Engineer: What surface does this binder cover on its target, the DUF2288 domain-containing protein from Gammaproteobacteria?

Analyst: It lies across two helical stretches and the neighbouring loops and strands, where exposed hydrophobic side chains sit among charged ones. All structures and binding changes here are computed predictions, unconfirmed by measurement.

Engineer: The target sequence is: MNDEERTLRARLNAETGKLEWPEVERHFARGAVVKVSASLDLVEVAARMAGDDVAAIRGWMEAGTLCRASDDDARIWGARRPLFWAVVAAPWLLVQEIEYSDAP

The starting design, a 75-residue minibinder, is: SEERRRELREKRREIREELRELEEKILNIYRAFRRNGGGISEDEYKKLIEELWKELRKLQDEFWDILMLLIELAD

The two are predicted to dock like this:
């Protein structure tokens, strides 16, 4: 990871925030939402999306860990109302469901 | 195919700029709506930005499609 990537990741990490479904829904309506699996590092995904790292993006899509949010996702999210970690990787809003756990 | 990739990247740059400009326009309308009541109702706000959101969605879809094509053309 070079210095430029390290700086970008630090900025994206600082810009990552918590959103609820109603806020995510506004971005979904304009087609901007990309769903990121809880197994991935959201900031790394955001950095690669912002840089159009086609190889990384393809790999994640083939693994099923990154995809554009679907109408089914929106319906499920509307019912469950999860919290999301969210970060902008223009023109996308990347969202990752926050897993309920025994975390402190 | 190399010329195809160049054309797609160029179009993507254009769409990214259009998206940025449109997003800023929508944000400015939102700020006007929230500031001191803004002089506009929620219904007026929805009407004002509905066409902009439709345009934004079309650009987002096109940007996604271009990304998918670039993925297809990569090794």
């Amino acid at each position: 990871m070079n210095d430029e990537e390290r700086t970008l990741r630090a900025r994206l990490n600082a810009e990552t925030g918590k959103l609820e479904w109603p806020e995510v829904e506004r971005h979904f309506a304009r087609g901007a939402v990309v769903k990121v699996s809880a197994s991935l590092d959201l900031v790394e995904v955001a950095a690669r999306m912002a840089g159009d790292d086609v190889a990384a993006i393809r790999g994640w899509m083939e693994a099923g860990t990154l995809c554009r949010a679907s109408d089914d996702d929106a319906r499920i999210w509307g019912a469950r109302r999860p919290l999301f970690w969210a970060v902008v990787a223009a023109p996308w809003l990347l969202v990752q469901e926050i897993e309920y756990s025994d975390a402190p | 195919s190399e010329e195809r990739r160049r054309e797609l990247r160029e179009k993507r740059r254009e769409i990214r700029e259009e998206l940025r400009e449109l997003e800023e326009k929508i944000l400015n309308i939102y700020r006007a709506f929230r500031r001191n009541g803004g002089g506009i109702s929620e219904d007026e706000y929805k009407k004002l930005i509905e066409e902009l959101w439709k345009e934004l969605r079309k650009l987002q879809d096109e940007f996604w499609d271009i990304l998918m094509l670039l993925i297809e053309l990569a090794d």

The first trial is Leu70 to Ser, in the binder's second helix, where leucine only grazes target Val54. Is binding tightened or loosened?

Analyst: Greatly tightened, the prediction says. Serine packs against Val54, and its small size probably lets the helix settle closer. This becomes the parent sequence.

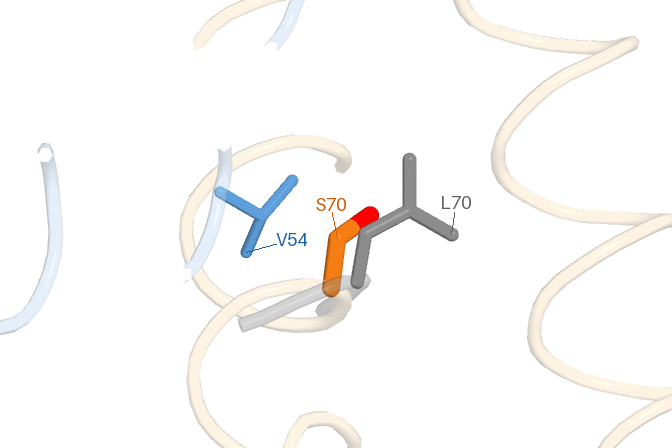
Leu70 to Ser beside target Val54, with the old side chain gray, the new one orange and target residues blue, as in all close-ups. In every panel, a dashed line is a polar contact in that particular model; some don't hold up in repeat predictions, and the text doesn't count them.

Engineer: Leu56, in the same helix, rests on target Arg30. Does Leu56 to Trp damage binding?

Analyst: It does; predicted binding suffers. Tryptophan only brushes target Arg30 and Pro91, while binder Glu23 loses its salt bridge to Arg30 and binder Gln60 leaves target Gly31. The bulky ring seems to unsettle its neighbours.

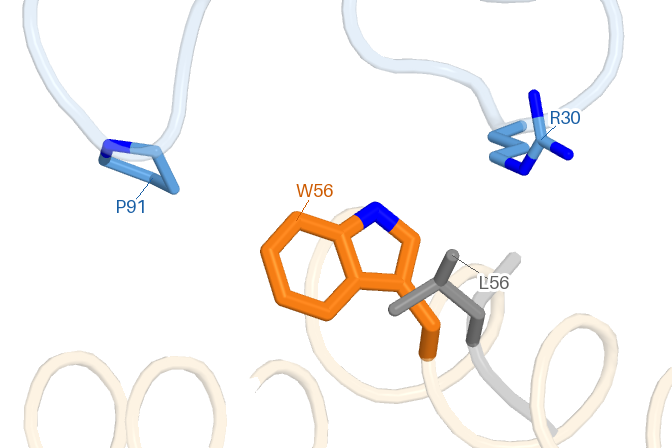
Leu56 to Trp, with target Arg30 and Pro91.

Engineer: Mid-helix, Gln60 packs against target Gly31, Ala32 and Trp92 and hydrogen-bonds to the Pro91 backbone. Is Gln60 to His positive, negative or null for affinity?

Analyst: Null, as modelled. Histidine keeps those contacts and adds a bond to the target's Arg30 backbone, but the binder's Glu23 salt bridge goes, perhaps cancelling the gain. Glutamine stays.

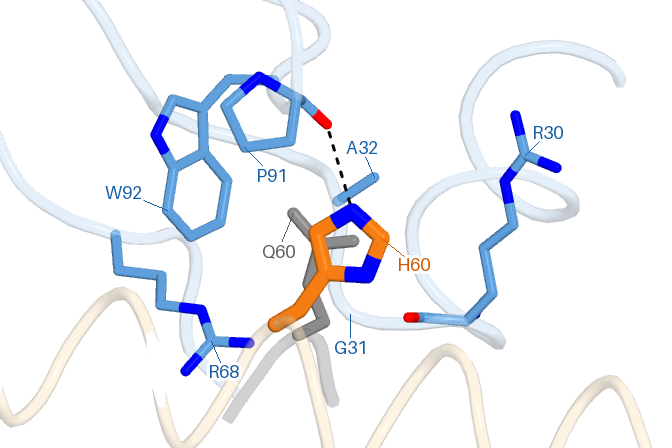
Gln60 to His, with target Arg30, Gly31, Ala32, Pro91 and Trp92.

Engineer: One turn along, Phe63 lies against target Pro91 and Trp92. After Phe63 to Trp, how well does the design bind?

Analyst: Far less well, by prediction. Tryptophan keeps Trp92 but loses Pro91, and binder Gln60 loses its bond to that proline's backbone. The larger ring probably cannot sit against both target residues.

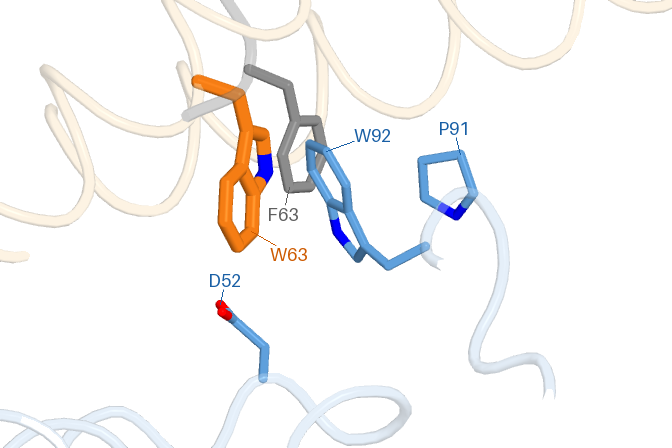
Phe63 to Trp, with target Pro91 and Trp92.

Engineer: Does Gln60 to Tyr, at the residue touching target Gly31, Ala32, Pro91 and Trp92, tighten or loosen binding?

Analyst: Seemingly neither, in the model. Tyrosine retains the Pro91 backbone bond, and also packs on and hydrogen-bonds to target Arg30. The extra contacts bring no clear benefit, so the parent sequence stands.

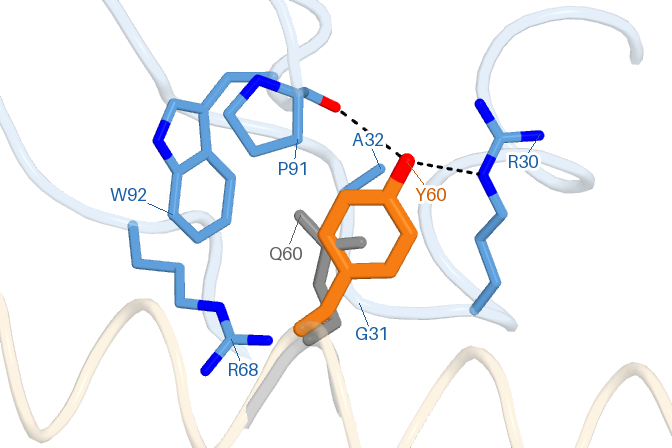
Gln60 to Tyr, with target Arg30, Gly31, Ala32, Pro91 and Trp92.

Engineer: Ser70 sits against target Val54. Assess whether Ser70 to Trp damages binding.

Analyst: It does; predicted binding suffers badly. Tryptophan touches target Asp52 as well as Val54, yet both it and leucine trail serine by a long way. That suggests bulk here holds the two surfaces apart.

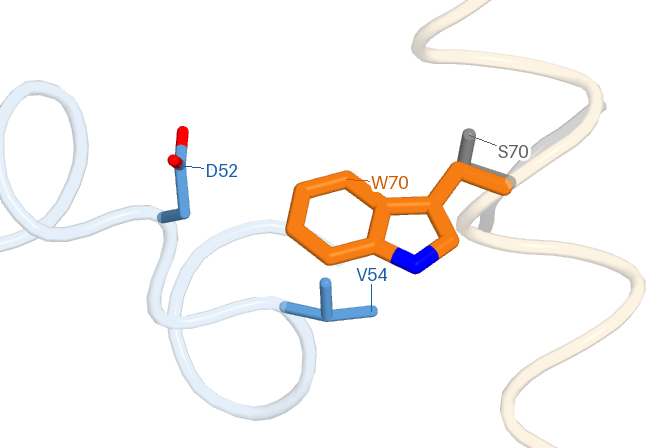
Ser70 to Trp, with target Asp52 and Val54.

Engineer: Arg57, in the binder's second helix, hydrogen-bonds to the target's Ala29 backbone and packs on Arg30 and Gly31, close to the like-charged target Arg68. Rate Arg57 to Glu for affinity.

Analyst: Negative, according to the prediction. Glutamate keeps only the Arg30 packing, and binder Glu23 and Leu56 lose their hold on that residue. Glutamate cannot donate the backbone hydrogen bond, which probably matters more than relieving the repulsion.

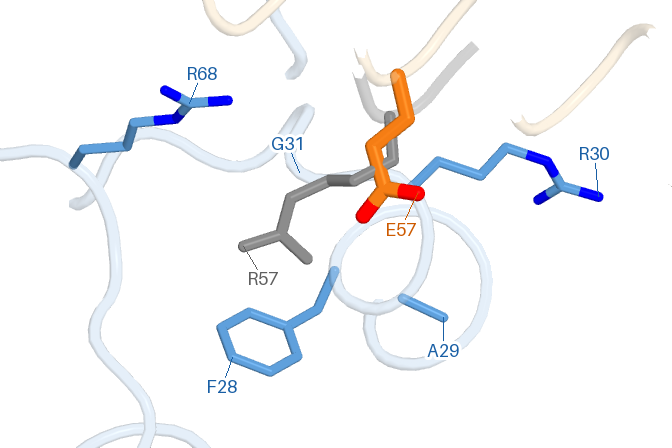
Arg57 to Glu, with target Ala29, Arg30, Gly31 and Arg68.

Engineer: Ala74, in the binder's C-terminal loop, makes only faint contact with target Val54 and Arg58. How well does it bind after Ala74 to Leu?

Analyst: Better than before, as computed. Leucine packs against target Val54, Ala55 and Arg58, with a backbone hydrogen bond to Arg58. Binder Leu67 also meets target Ile57, and binder Arg9 pairs with target Asp52. The longer side chain likely covers hydrophobic surface that alanine leaves open. This is the new parent sequence.

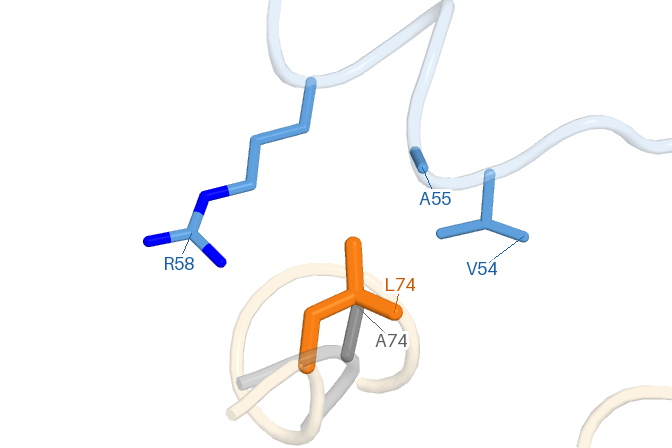
Ala74 to Leu, with target Val54, Ala55 and Arg58.

Engineer: In this parent, Gln60 still touches target Gly31, Ala32, Pro91 and Trp92. With Gln60 to His, is binding tightened or loosened?

Analyst: Neither, by the look of the model. Histidine bonds to the backbones of target Arg30 and Pro91, and binder Trp53 gains contact with target Arg26. It appears to do glutamine's job equally well, and is not kept.

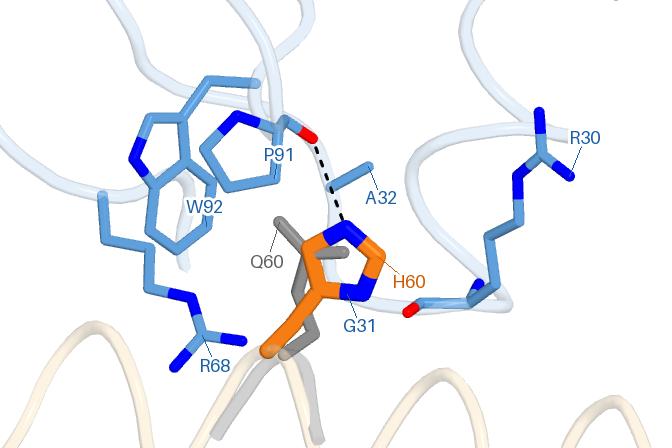
Gln60 to His, with target Arg30, Gly31, Ala32, Pro91 and Trp92.

Engineer: Near the end of the second helix, Ile71 packs against target Val54 and Arg58. Does Ile71 to Val harm binding?

Analyst: It doesn't; predicted binding is stable. Valine keeps Arg58 and gives up Val54, perhaps affordably because binder Ser70 and Leu74 also cover it. Binder Arg16 takes over from Arg9 in pairing with target Asp52. Isoleucine stays.

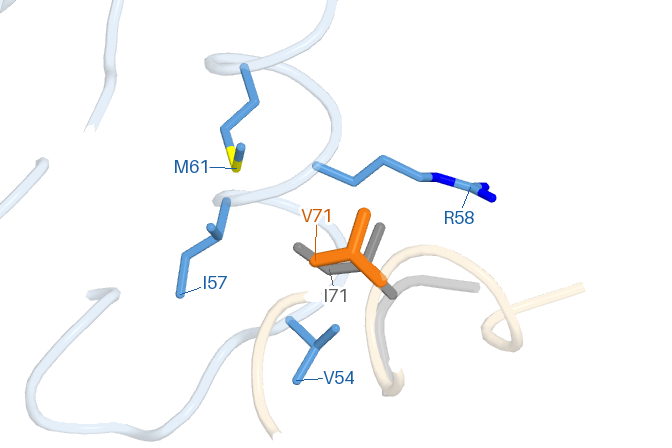
Ile71 to Val, with target Val54 and Arg58.

Engineer: How does Gln60 to Tyr rate in this parent, given glutamine's contacts with target Gly31, Ala32, Pro91 and Trp92?

Analyst: Null for predicted affinity. Tyrosine adds its contacts with target Arg30, while binder Leu67 slips off target Ile57. All three residues tried here bond to the Pro91 backbone, which may explain the tolerance. Nothing is carried forward.

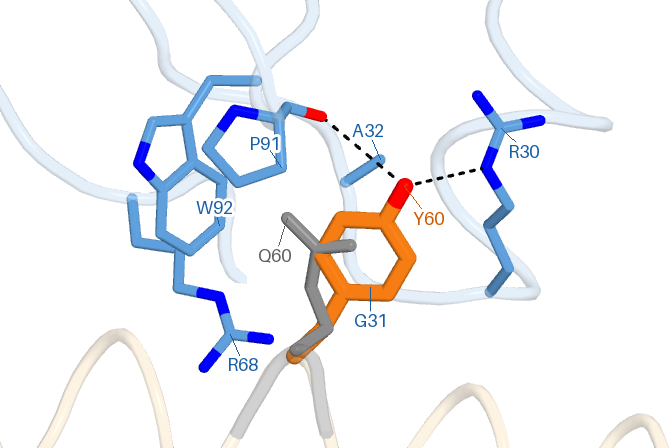
Gln60 to Tyr, with target Arg30, Gly31, Ala32, Pro91 and Trp92.

Engineer: Arg57 holds the target's Ala29 backbone and lies on Arg30 and Gly31. After Arg57 to Tyr, how well does the design bind?

Analyst: Less well, the model suggests. Like glutamate, tyrosine keeps only the Arg30 packing, and binder Leu56 loses that residue. Both replacements forfeit the Ala29 bond, so arginine's long, flexible hydrogen-bond donor seems to be what fits.

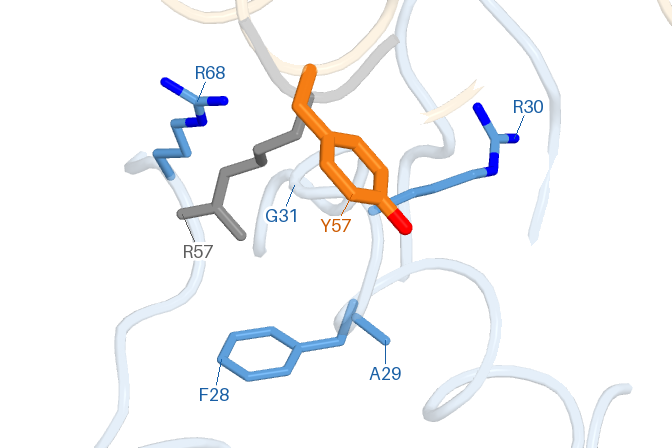
Arg57 to Tyr, with target Ala29, Arg30 and Gly31.

Engineer: Leu67, in the second helix, packs against target Ile57. Does Leu67 to Ser tighten or loosen binding?

Analyst: It is predicted to loosen it sharply. No reliable bound arrangement emerges, so there are no new contacts to read. A small polar residue presumably leaves a gap over hydrophobic surface.

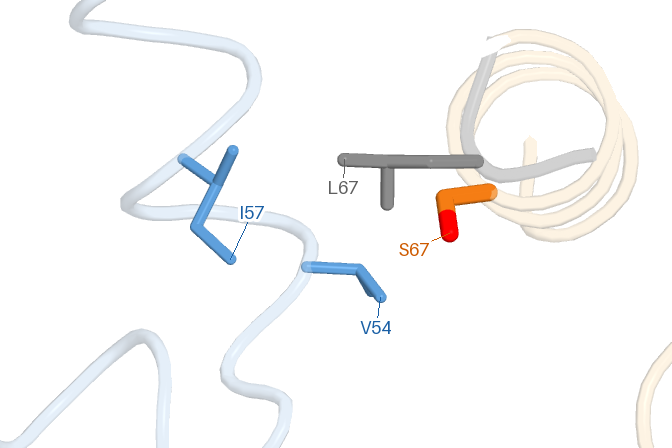
Leu67 to Ser, with target Val54 and Ile57.

Engineer: This trial combines Arg12 to Trp, Trp64 to Tyr and Ile71 to Phe. Arg12, in the first helix, forms a salt bridge with target Asp52. Trp64 lies on target Met61, Arg68 and Trp92, and Ile71 on target Val54 and Arg58. Is binding damaged?

Analyst: It is, severely, in the prediction, and the binder cannot be placed with confidence. A lost charge pair, a smaller central ring or crowding at position 71 could each contribute, but the trial does not separate them.

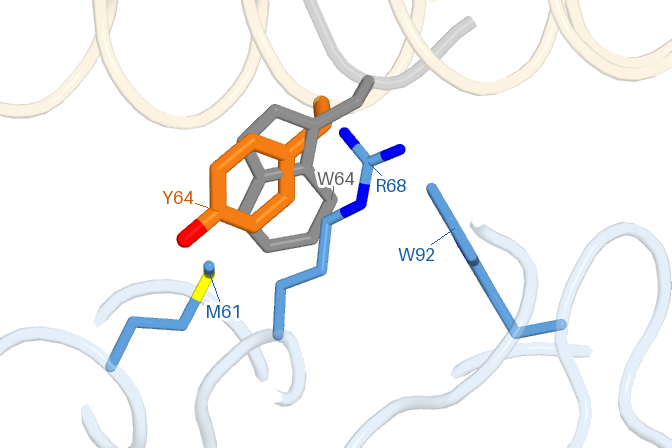
Trp64 to Tyr, with target Met61, Arg68 and Trp92.

Engineer: Rate Ile71 to Trp on its own, where isoleucine meets target Val54 and Arg58.

Analyst: Strongly negative for computed affinity. Tryptophan leaves Val54 and lies over target Arg58, Met61 and Glu62, with a backbone bond to Arg58. Valine also loses Val54, without penalty, so excess bulk is the likelier cause.

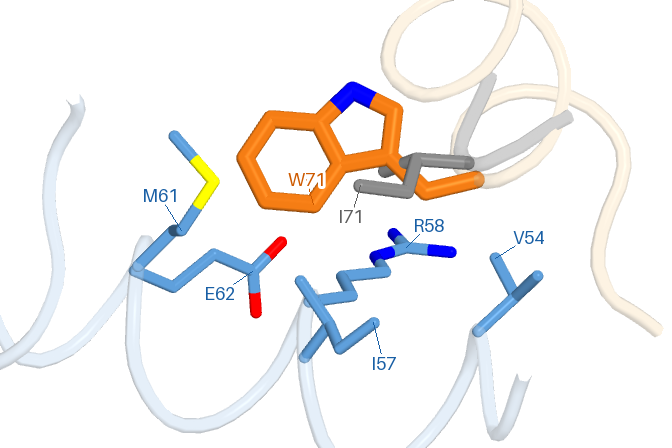
Ile71 to Trp, with target Val54, Arg58, Met61 and Glu62.

Engineer: Take Leu19 to Ile, Ile26 to Arg and Met68 to Leu together. In the binder's first helix, Leu19 touches target Pro91 and Ile26 has no lasting target contact. In the second, Met68 touches target Met61. How well does this bind?

Analyst: Better than before, by prediction. Ile19 and Leu68 keep the same partners, and the binder's new Arg26 still makes no lasting contact. Binder Glu23 gains packing on target Arg30, Trp53 meets target Ala29, and Arg57 bonds to the target's Phe28 backbone. The helices may sit more snugly, though no single mutation can be credited. All three enter the parent sequence.

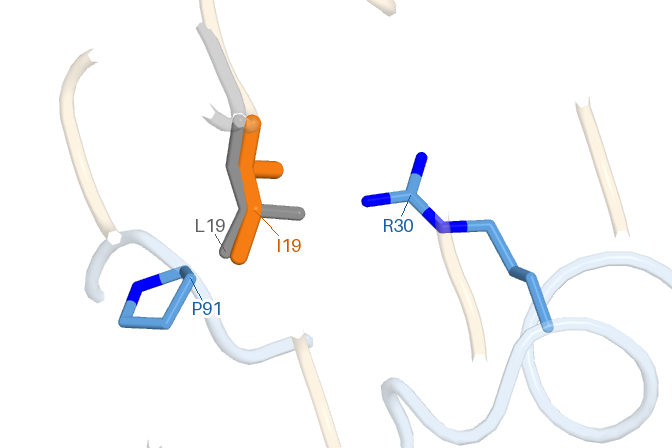
Leu19 to Ile, with target Arg30 and Pro91.

Engineer: Arg9, early in the first helix, forms a salt bridge with target Asp52. With Arg9 to Lys, is binding tightened or loosened?

Analyst: Seemingly neither, as modelled. Lysine hardly reaches Asp52, but binder Arg12 also pairs with it, so the bridge may be redundant. Arginine stays.

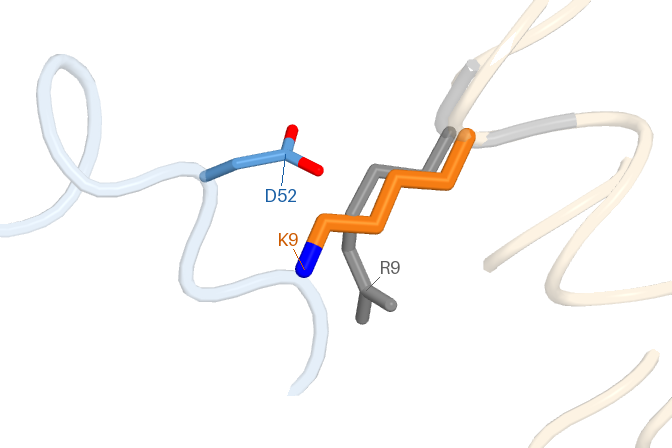
Arg9 to Lys, with target Asp52.

Engineer: Which design is best overall?

Analyst: The one carrying Leu70 to Ser, Ala74 to Leu, Leu19 to Ile, Ile26 to Arg and Met68 to Leu. It is predicted to bind far better than the start, with a confidently modelled interface.

Its sequence is: SEERRRELREKRREIREEIRELEEKRLNIYRAFRRNGGGISEDEYKKLIEELWKELRKLQDEFWDILLLSIELLD

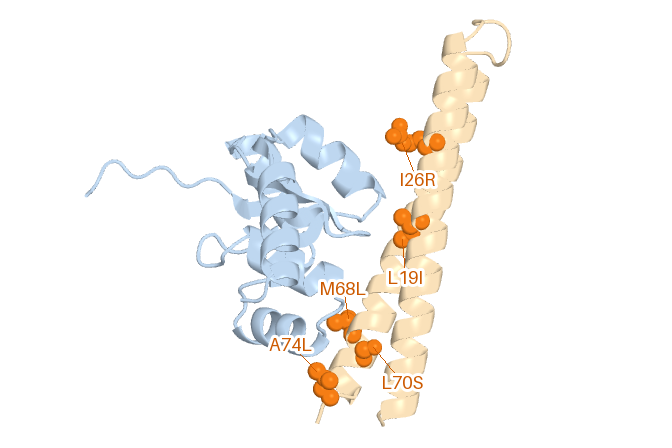
The whole final complex, with the target pale blue, the binder pale orange and side chains that differ from the start as orange spheres.

Engineer: So what does this target want from a binder?

Analyst: The predictions favor a closely fitted hydrophobic face on the second helix: Phe63 against target Pro91 and Trp92, and Leu67 against target Ile57. Trp64 spans target Met61, Arg68 and Trp92, though it is never changed alone. Around target Val54, they favor a small residue at binder position 70, isoleucine or valine at 71, and leucine at 74.

Near target Arg30, they favor binder Leu56 for packing and Arg57 for backbone hydrogen bonds. Binder position 60 accepts glutamine, histidine or tyrosine, each bonding to the target's Pro91 backbone. Arginines on the first helix meet target Asp52, with lysine tolerated at position 9.

They disfavor tryptophan at binder positions 56, 63, 70 and 71, serine at 67, and glutamate or tyrosine at 57. On this surface, a side chain that fits is expected to do more than one that simply touches more residues.